Interviewer: The target is the PTS EIIB type-1 domain of the PTS system beta-glucoside-specific EIIBCA component from Dickeya chrysanthemi.

Target sequence: MNYETLASEIRDGVGGQENIISVIHCATRLRFKLRDNTNANADALKNNPGIIMVVESGGQFQVVVGNQVADVYQALLSLDGMARFS

Starting nanobody: EVQLVESGGGLVQPGGSLRLSCAASGFSLYFFFLYWVRQAPGKGLEWVSEINSNTGETKYPQSVRGRFTISRDNAKNTLYLQMNSLRPEDTAVYYCAKKSGLPSGDYVGGVRIVRGQGTLVTVSS

The two are predicted to dock like this:
């Protein structure tokens, strides 16, 4: 799986970088705080083969990517305009 | 940079048809909900169609249902609006639009949007 491609698709699927307030990760999940969850396209995320599931819980928009989450997170922060979330 | 460029507007008689196009750049349509909105002279912005570019699912207000069809070509990154059975009340500047995550910009239906410069559609005898 190309992590740069997956990361770009996740950024777009959550509504683009302007919709992201913050992002962190845990063992398997990217955890987004979004300006507006309705700007996310959950279908695009769920239909992505690199994404296990999408969960909205605890005021977070969570994207489950599995054991590769640290690599996906680093790829996400490396995207143009995304370094500010580190 | 996100850009949306509308084209295909013009003068058409009532009952006629037009097809509008919107070339998008700076983002892939595939991952977003996209819209056509319009502004009639002296009026506010009105939502006229929505597409989930991922699934192809579409929605329309009652005022245009059965007459307008939104579609997209993800490979060309282009959004379309086919307008049939046009009426004088359809006269407006038409914009393609994407939801904005920023607190500024135009509102349509309670949602902030990013739109292009628009293309004028005039329906008149």
């Amino acid at each position: 799986m190309n992590y740069e491609t997956l990361a770009s698709e996740i950024r777009d699927g959550v509504g683009g970088q302007e919709n992201i307030i913050s992002v962190i990760h845990c063992a398997t999940r990217l955890r987004f705080k979004l300006r507006d969850n309705t700007n996310a396209n959950a279908d695009a995320l769920k239909n992505n083969p690199g994404i296990i599931m999408v969960v909205e819980s605890g005021g977070q928009f969570q994207v489950v990517v599995g054991n590769q989450v640290a690599d996906v997170y680093q790829a996400l922060l490396s995207l143009d305009g995304m370094a500010r979330f580190s | 940079e996100v850009q949306l460029v509308e084209s295909g507007g013009g003068l058409v008689q009532p009952g006629g048809s037009l097809r509008l196009s919107c070339a998008a750049s700076g983002f892939s349509l595939y991952f977003f909900f996209l819209y056509w909105v319009r502004q009639a002279p002296g009026k506010g912005l009105e939502w006229v169609s929505e597409i989930n570019s991922n699934t192809g699912e579409t929605k329309y207000p009652q005022s245009v249902r059965g007459r307008f069809t939104i579609s997209r070509d993800n490979a060309k990154n282009t959004l379309y609006l086919q307008m049939n059975s046009l009426r004088p009340e359809d006269t407006a500047v038409y914009y393609c639009a994407k939801k904005s995550g920023l607190p500024s910009g135009d509102y349509v239906g309670g949602v902030r949007i990013v739109r292009g410069q628009g293309t004028l559609v005039t329906v008149s005898s």

Designer: Every gain, loss or lack of change described here, like every structure, is computed rather than measured.

Interviewer: The first round is Phe32→Asn in the binder's CDR1, numbering sequentially along each chain. What happens?

Designer: Phe32 rests against the target's Asp12 and Gly15. The edit is predicted to be damaging, so the starting design stays. No reliable pose emerges, but a small amide probably cannot cover the surface that the ring does.

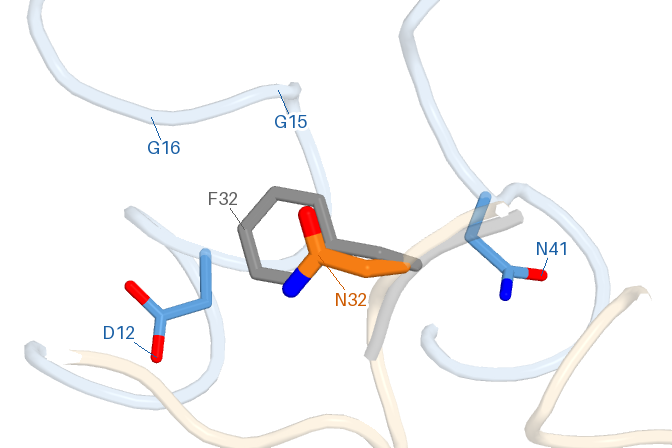
Phe32→Asn near target Asp12, Gly15 and Asn41, with the old side chain gray, the new one orange and target residues blue. Throughout, dashed lines are the polar contacts of just the one model drawn; the discussion ignores those that don't recur across predictions.

Interviewer: What about its neighbor, with Phe33→Trp?

Designer: Phe33 lies against the target's Asn41. Tryptophan is predicted to be damaging here. Its placement is uncertain, though the larger ring may fit this spot less well.

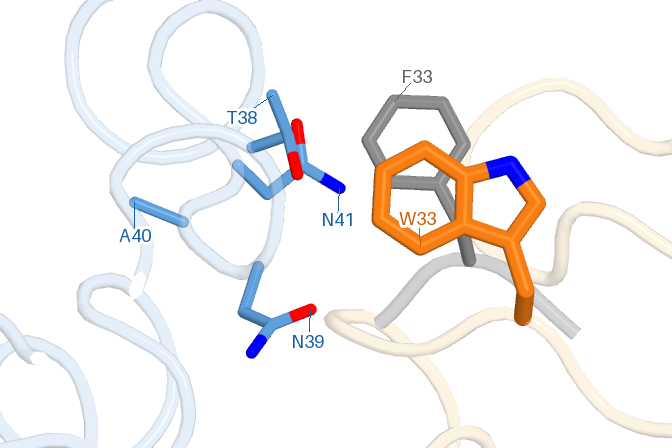
Phe33→Trp beside target Thr38, Asn39, Ala40 and Asn41.

Interviewer: How does Gly101→Ala fare in CDR3?

Designer: Gly101 only grazes the target's Glu18, Asn19, Arg35 and Asn39. The edit is predicted to be advantageous and is carried forward. Alanine packs against Glu18, Asn19 and Arg35, suggesting that its methyl fills a small gap. It may also steady the loop.

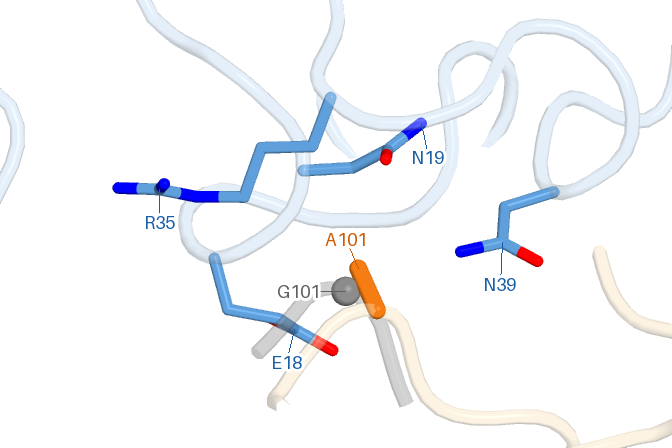
Gly101→Ala among target Glu18, Asn19, Arg35 and Asn39.

Interviewer: With Ala101 in place, what does Phe32→His do?

Designer: It replaces the ring lying on the target's Asp12 and Gly15, and is predicted to be severely damaging relative to the best design so far. There is no dependable pose to inspect, but a smaller, more polar ring seems a poor substitute for phenylalanine's hydrophobic face.

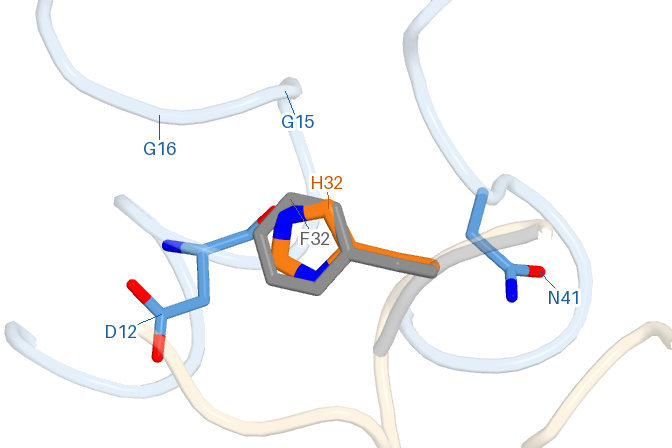
Phe32→His with target Asp12, Gly15, Gly16 and Asn41.

Interviewer: And Phe31→Gln, also in CDR1?

Designer: Phe31 leans on Glu9 and Asp12 in a target helix, while its backbone hydrogen-bonds to the target's Asn41. This change is predicted to be damaging. The new contacts are unresolved, but flexible glutamine probably offers the helix less packing surface.

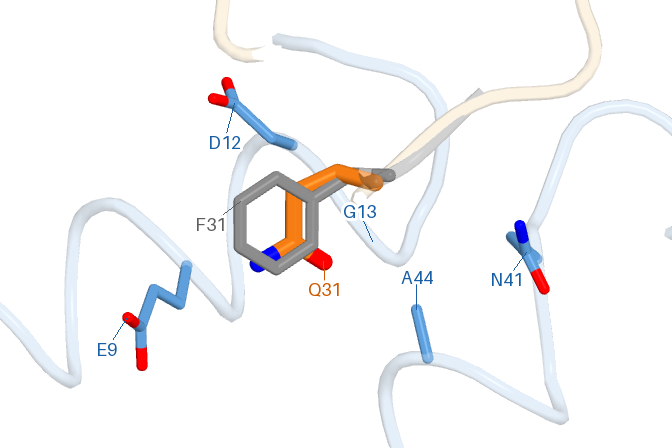
Phe31→Gln near target Glu9, Asp12, Gly13 and Asn41.

Interviewer: What if the edit is Phe31→Lys?

Designer: The ring's packing partners, target Glu9 and Asp12, are both acidic. Lysine is nevertheless predicted to be strongly damaging, and no trustworthy pose results. I infer that this patch favors a broad ring over a complementary charge, since acidic residues also have carbon atoms to pack against.

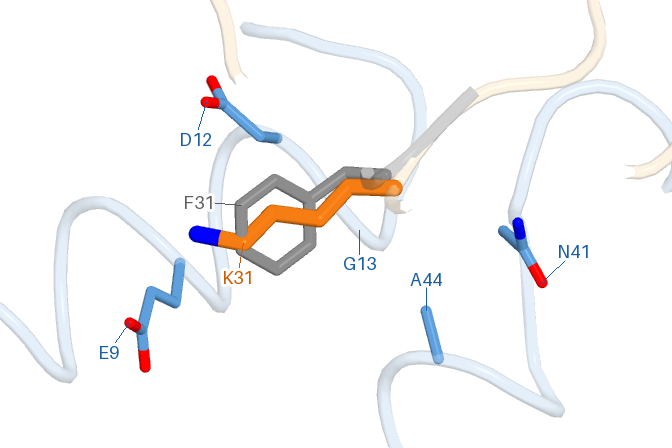
Phe31→Lys beside target Glu9, Asp12, Gly13 and Ala44.

Interviewer: How does Phe33→Ile turn out?

Designer: This removes the CDR1 ring touching the target's Asn41, which is predicted to be damaging. The binder cannot be placed with confidence. Since tryptophan also loses ground, shape may matter more here than hydrophobicity alone.

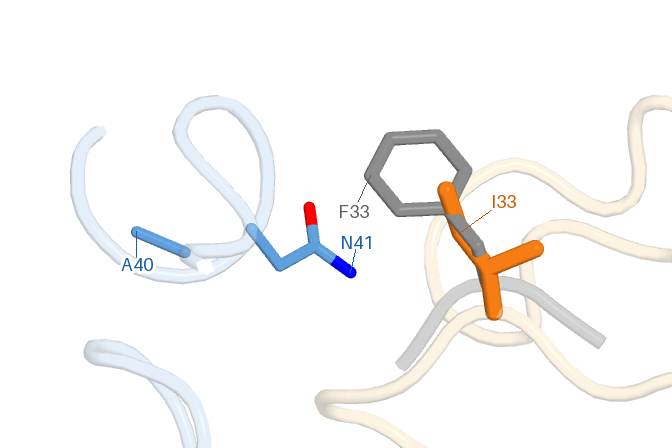
Phe33→Ile next to target Ala40 and Asn41.

Interviewer: Back in CDR3, what comes of Ala101→Leu?

Designer: Ala101 nestles against the target's Glu18, Asn19 and Arg35. Leucine is predicted to be highly damaging, so alanine stays. The pose is uncertain, but a space that suits a methyl may well be too tight for a long, branched side chain.

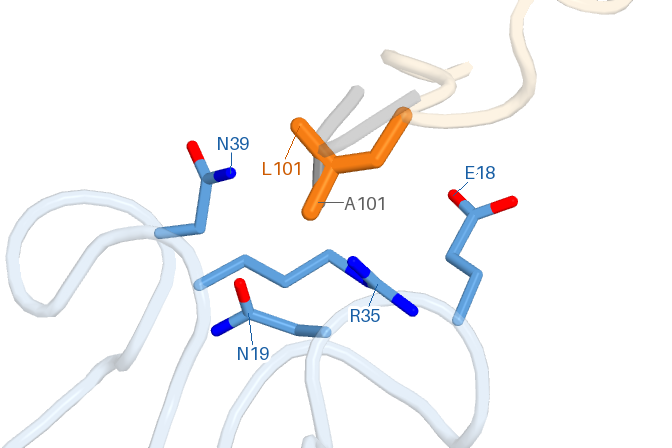
Ala101→Leu among target Glu18, Asn19, Arg35 and Asn39.

Interviewer: What does the round with Phe32→Gly show?

Designer: The CDR1 side chain covering target Asp12 and Gly15 disappears altogether. That is predicted to be very damaging, and it leaves no credible pose. Lost packing would explain all three replacements at this position, and glycine may loosen the loop too.

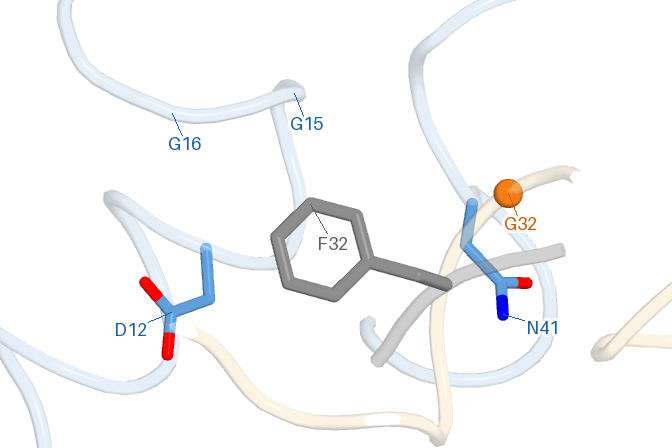
Phe32→Gly near target Asp12, Gly15, Gly16 and Asn41.

Interviewer: And Ser100→Thr in CDR3?

Designer: In the best design so far, Ser100 makes only glancing contact with the target's Asn39. Threonine is predicted to be advantageous and is kept alongside Ala101. Its backbone hydrogen-bonds to Asn39, as serine's does in the starting design. Branching near the backbone may help hold the loop in a suitable shape.

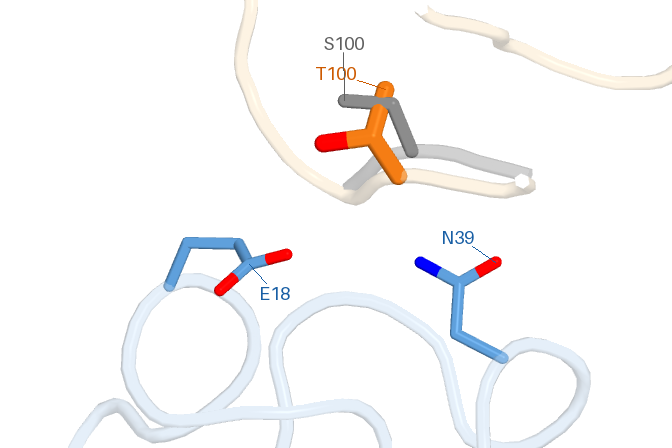
Ser100→Thr with target Glu18 and Asn39.

Interviewer: Over in CDR2, what does Asn52→His do?

Designer: Asn52 hydrogen-bonds to the target's Asn41 and Asp43. The swap is predicted to be damaging. Histidine finds no lasting contact, binder Phe33 leaves target Asn41, and binder Asn54 loses target Ala44 and Asn47. Binder Ser28 gains a backbone hydrogen bond to target Asp12, and binder Phe31 reaches target Gly13 and Ala44, but these gains apparently fall short.

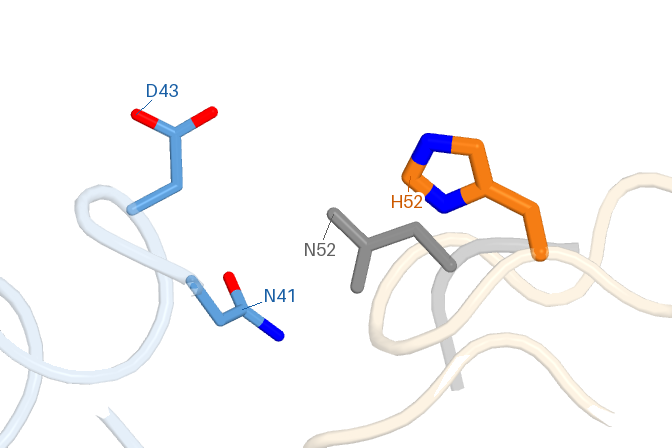
Asn52→His beside target Asn41 and Asp43.

Interviewer: And Asn52→Leu at the same position?

Designer: It gives up the same hydrogen bonds to target Asn41 and Asp43. This edit is predicted to be strongly advantageous and joins Thr100 and Ala101. Leucine itself only brushes Asn41. In CDR1, Ser28 gains a backbone hydrogen bond to target Asp12, Tyr30 meets target Ala44, and Phe31 meets target Gly13. Meanwhile, the binder's Phe33, Asn54 and Thr55 lose their respective contacts with target Asn41, Asn47 and Asp43.

The binder may settle more favorably onto CDR1, but histidine produces a similar shift, so the contacts don't fully explain the difference.

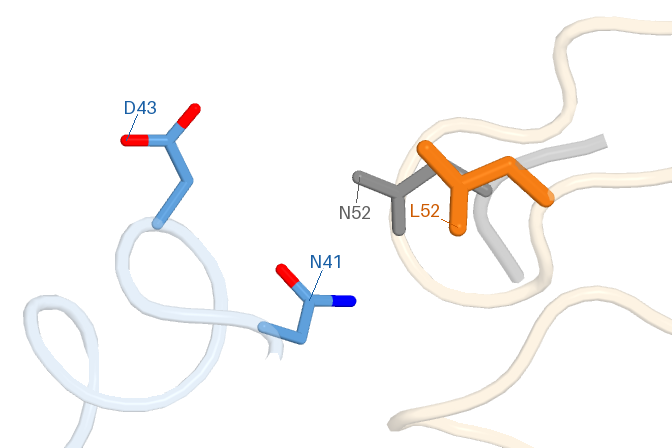
Asn52→Leu beside target Asn41 and Asp43.

Interviewer: What happens with Tyr107→Leu in CDR3?

Designer: Tyr107 has no persistent contact with the target. Replacing it is predicted to be severely damaging. Leucine has none either, so contacts offer no explanation. Perhaps tyrosine supports the loop's own fold.

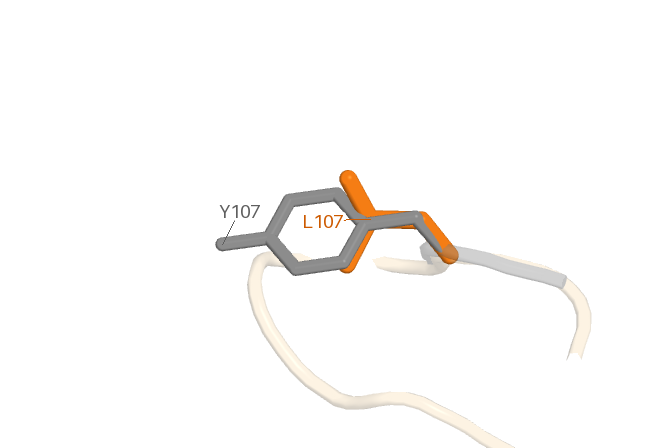
Tyr107→Leu, with no target residue close enough to draw.

Interviewer: How about Lys98→Thr?

Designer: Lys98, in CDR3, forms a salt bridge with the target's Glu18. Threonine is predicted to be highly damaging. No convincing pose emerges, but a short, neutral side chain cannot supply that charge pairing, which is the likely cost.

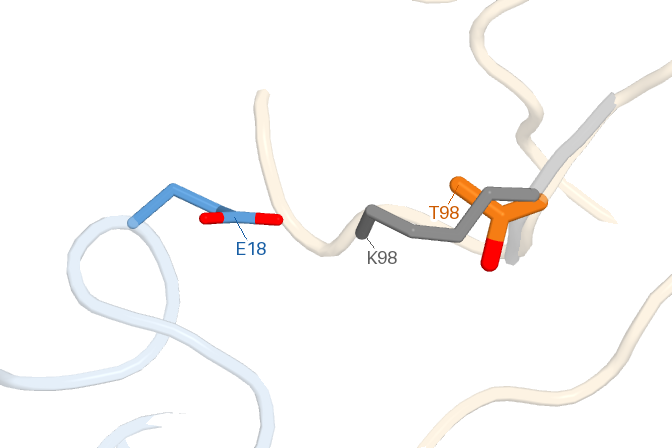
Lys98→Thr near target Glu18, with the variant laid onto the earlier design's pose.

Interviewer: What does Gly26→Tyr do in CDR1?

Designer: Gly26 just skims the target's Arg11. The edit is predicted to be very damaging. Tyrosine likewise only skims Arg11. Binder Phe32 gains packing with target Gly16, binder Ser53 replaces Asn54 in hydrogen bonding to target Asn41, and binder Asn54 meets target Asp43. Those changes don't account for the drop, but the loop may need a backbone shape that glycine adopts more easily.

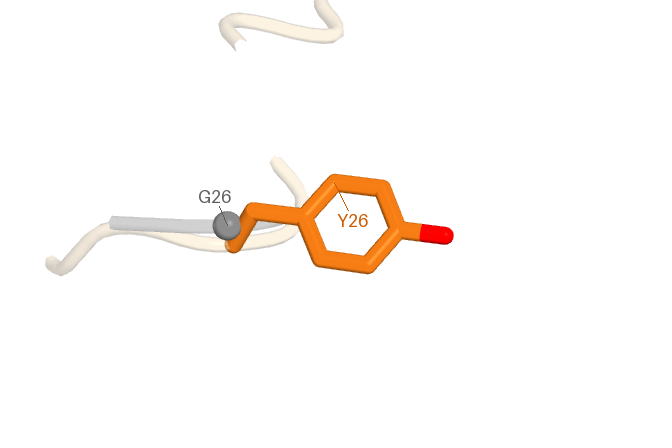
Gly26→Tyr, with no target residue near enough to be shown.

Interviewer: And Phe31→Ile?

Designer: This CDR1 ring now spans the target's Glu9, Asp12, Gly13 and Ala44, and the backbone still bonds to target Asn41. Isoleucine is predicted to be strongly damaging, with its placement left in doubt. Like glutamine and lysine, it lacks the flat face that this patch appears to favor.

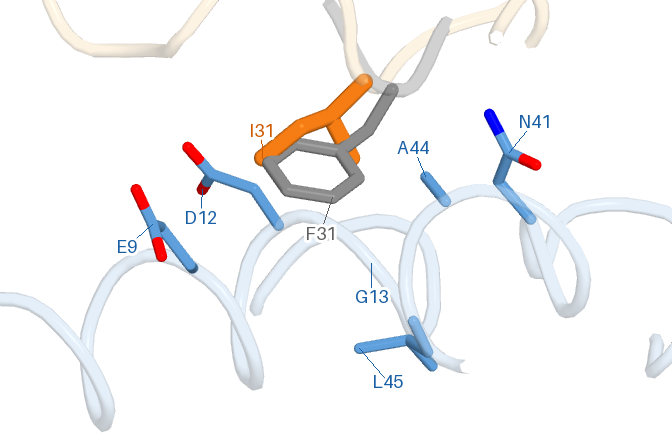
Phe31→Ile among target Glu9, Asp12, Gly13, Asn41 and Ala44.

Interviewer: What comes of Lys99→Glu in CDR3?

Designer: Lys99 hydrogen-bonds to the backbone of the target's Thr38. Reversing the charge is predicted to be severely damaging. The pose is unreliable, but glutamate's side chain cannot donate that bond and may be repelled by the target's acidic residues.

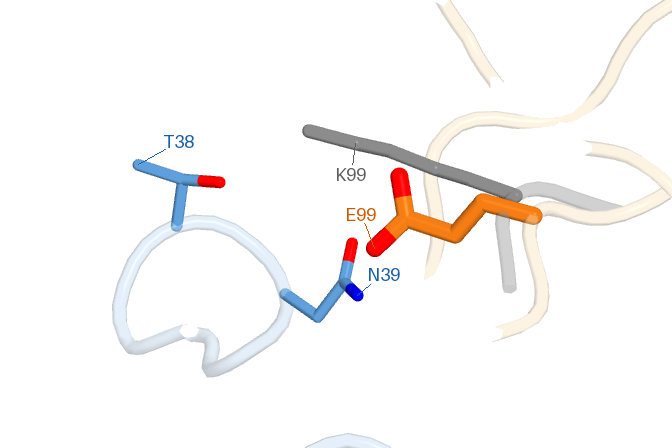
Lys99→Glu near target Thr38 and Asn39, with the variant laid onto the earlier design's pose.

Interviewer: Which design is best overall?

Designer: The one carrying Asn52→Leu + Ser100→Thr + Gly101→Ala. Together these edits are predicted to be strongly advantageous over the start, and the interface is modelled with confidence.

Final sequence: EVQLVESGGGLVQPGGSLRLSCAASGFSLYFFFLYWVRQAPGKGLEWVSEILSNTGETKYPQSVRGRFTISRDNAKNTLYLQMNSLRPEDTAVYYCAKKTALPSGDYVGGVRIVRGQGTLVTVSS

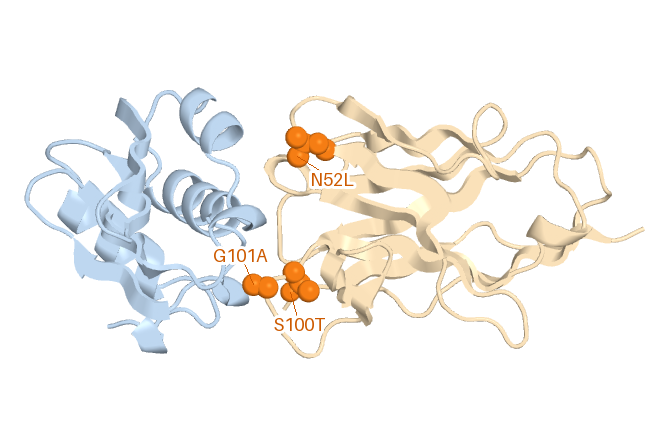
The whole final complex, with the target pale blue, the binder pale orange and the side chains that differ from the start as orange spheres.

Interviewer: So what does this target want from a binder?

Designer: The predictions favor two phenylalanines in CDR1: Phe31 over the target's helical Glu9, Asp12, Gly13 and Ala44, and Phe32 over its Asp12 and Gly15. The binder's Ser28, Tyr30 and Asn54 add supporting contacts.

In CDR3, they favor Lys98 pairing with target Glu18 and Lys99 bonding to the backbone of target Thr38. In the final model, binder Thr100 hydrogen-bonds to that same Glu18, binder Leu102 packs against it, and a small alanine at 101 fits against target Asn19 and Arg35. Leucine is preferred at binder position 52 despite little direct contact.

They disfavor trading away the phenylalanines at 31 and 32, or the one at 33, though it is only varied before Leu52 arrives. They also argue against bulk at 101, losing either lysine, and assuming that binder residues such as Gly26 and Tyr107 are free to change because they have little or no contact with the target.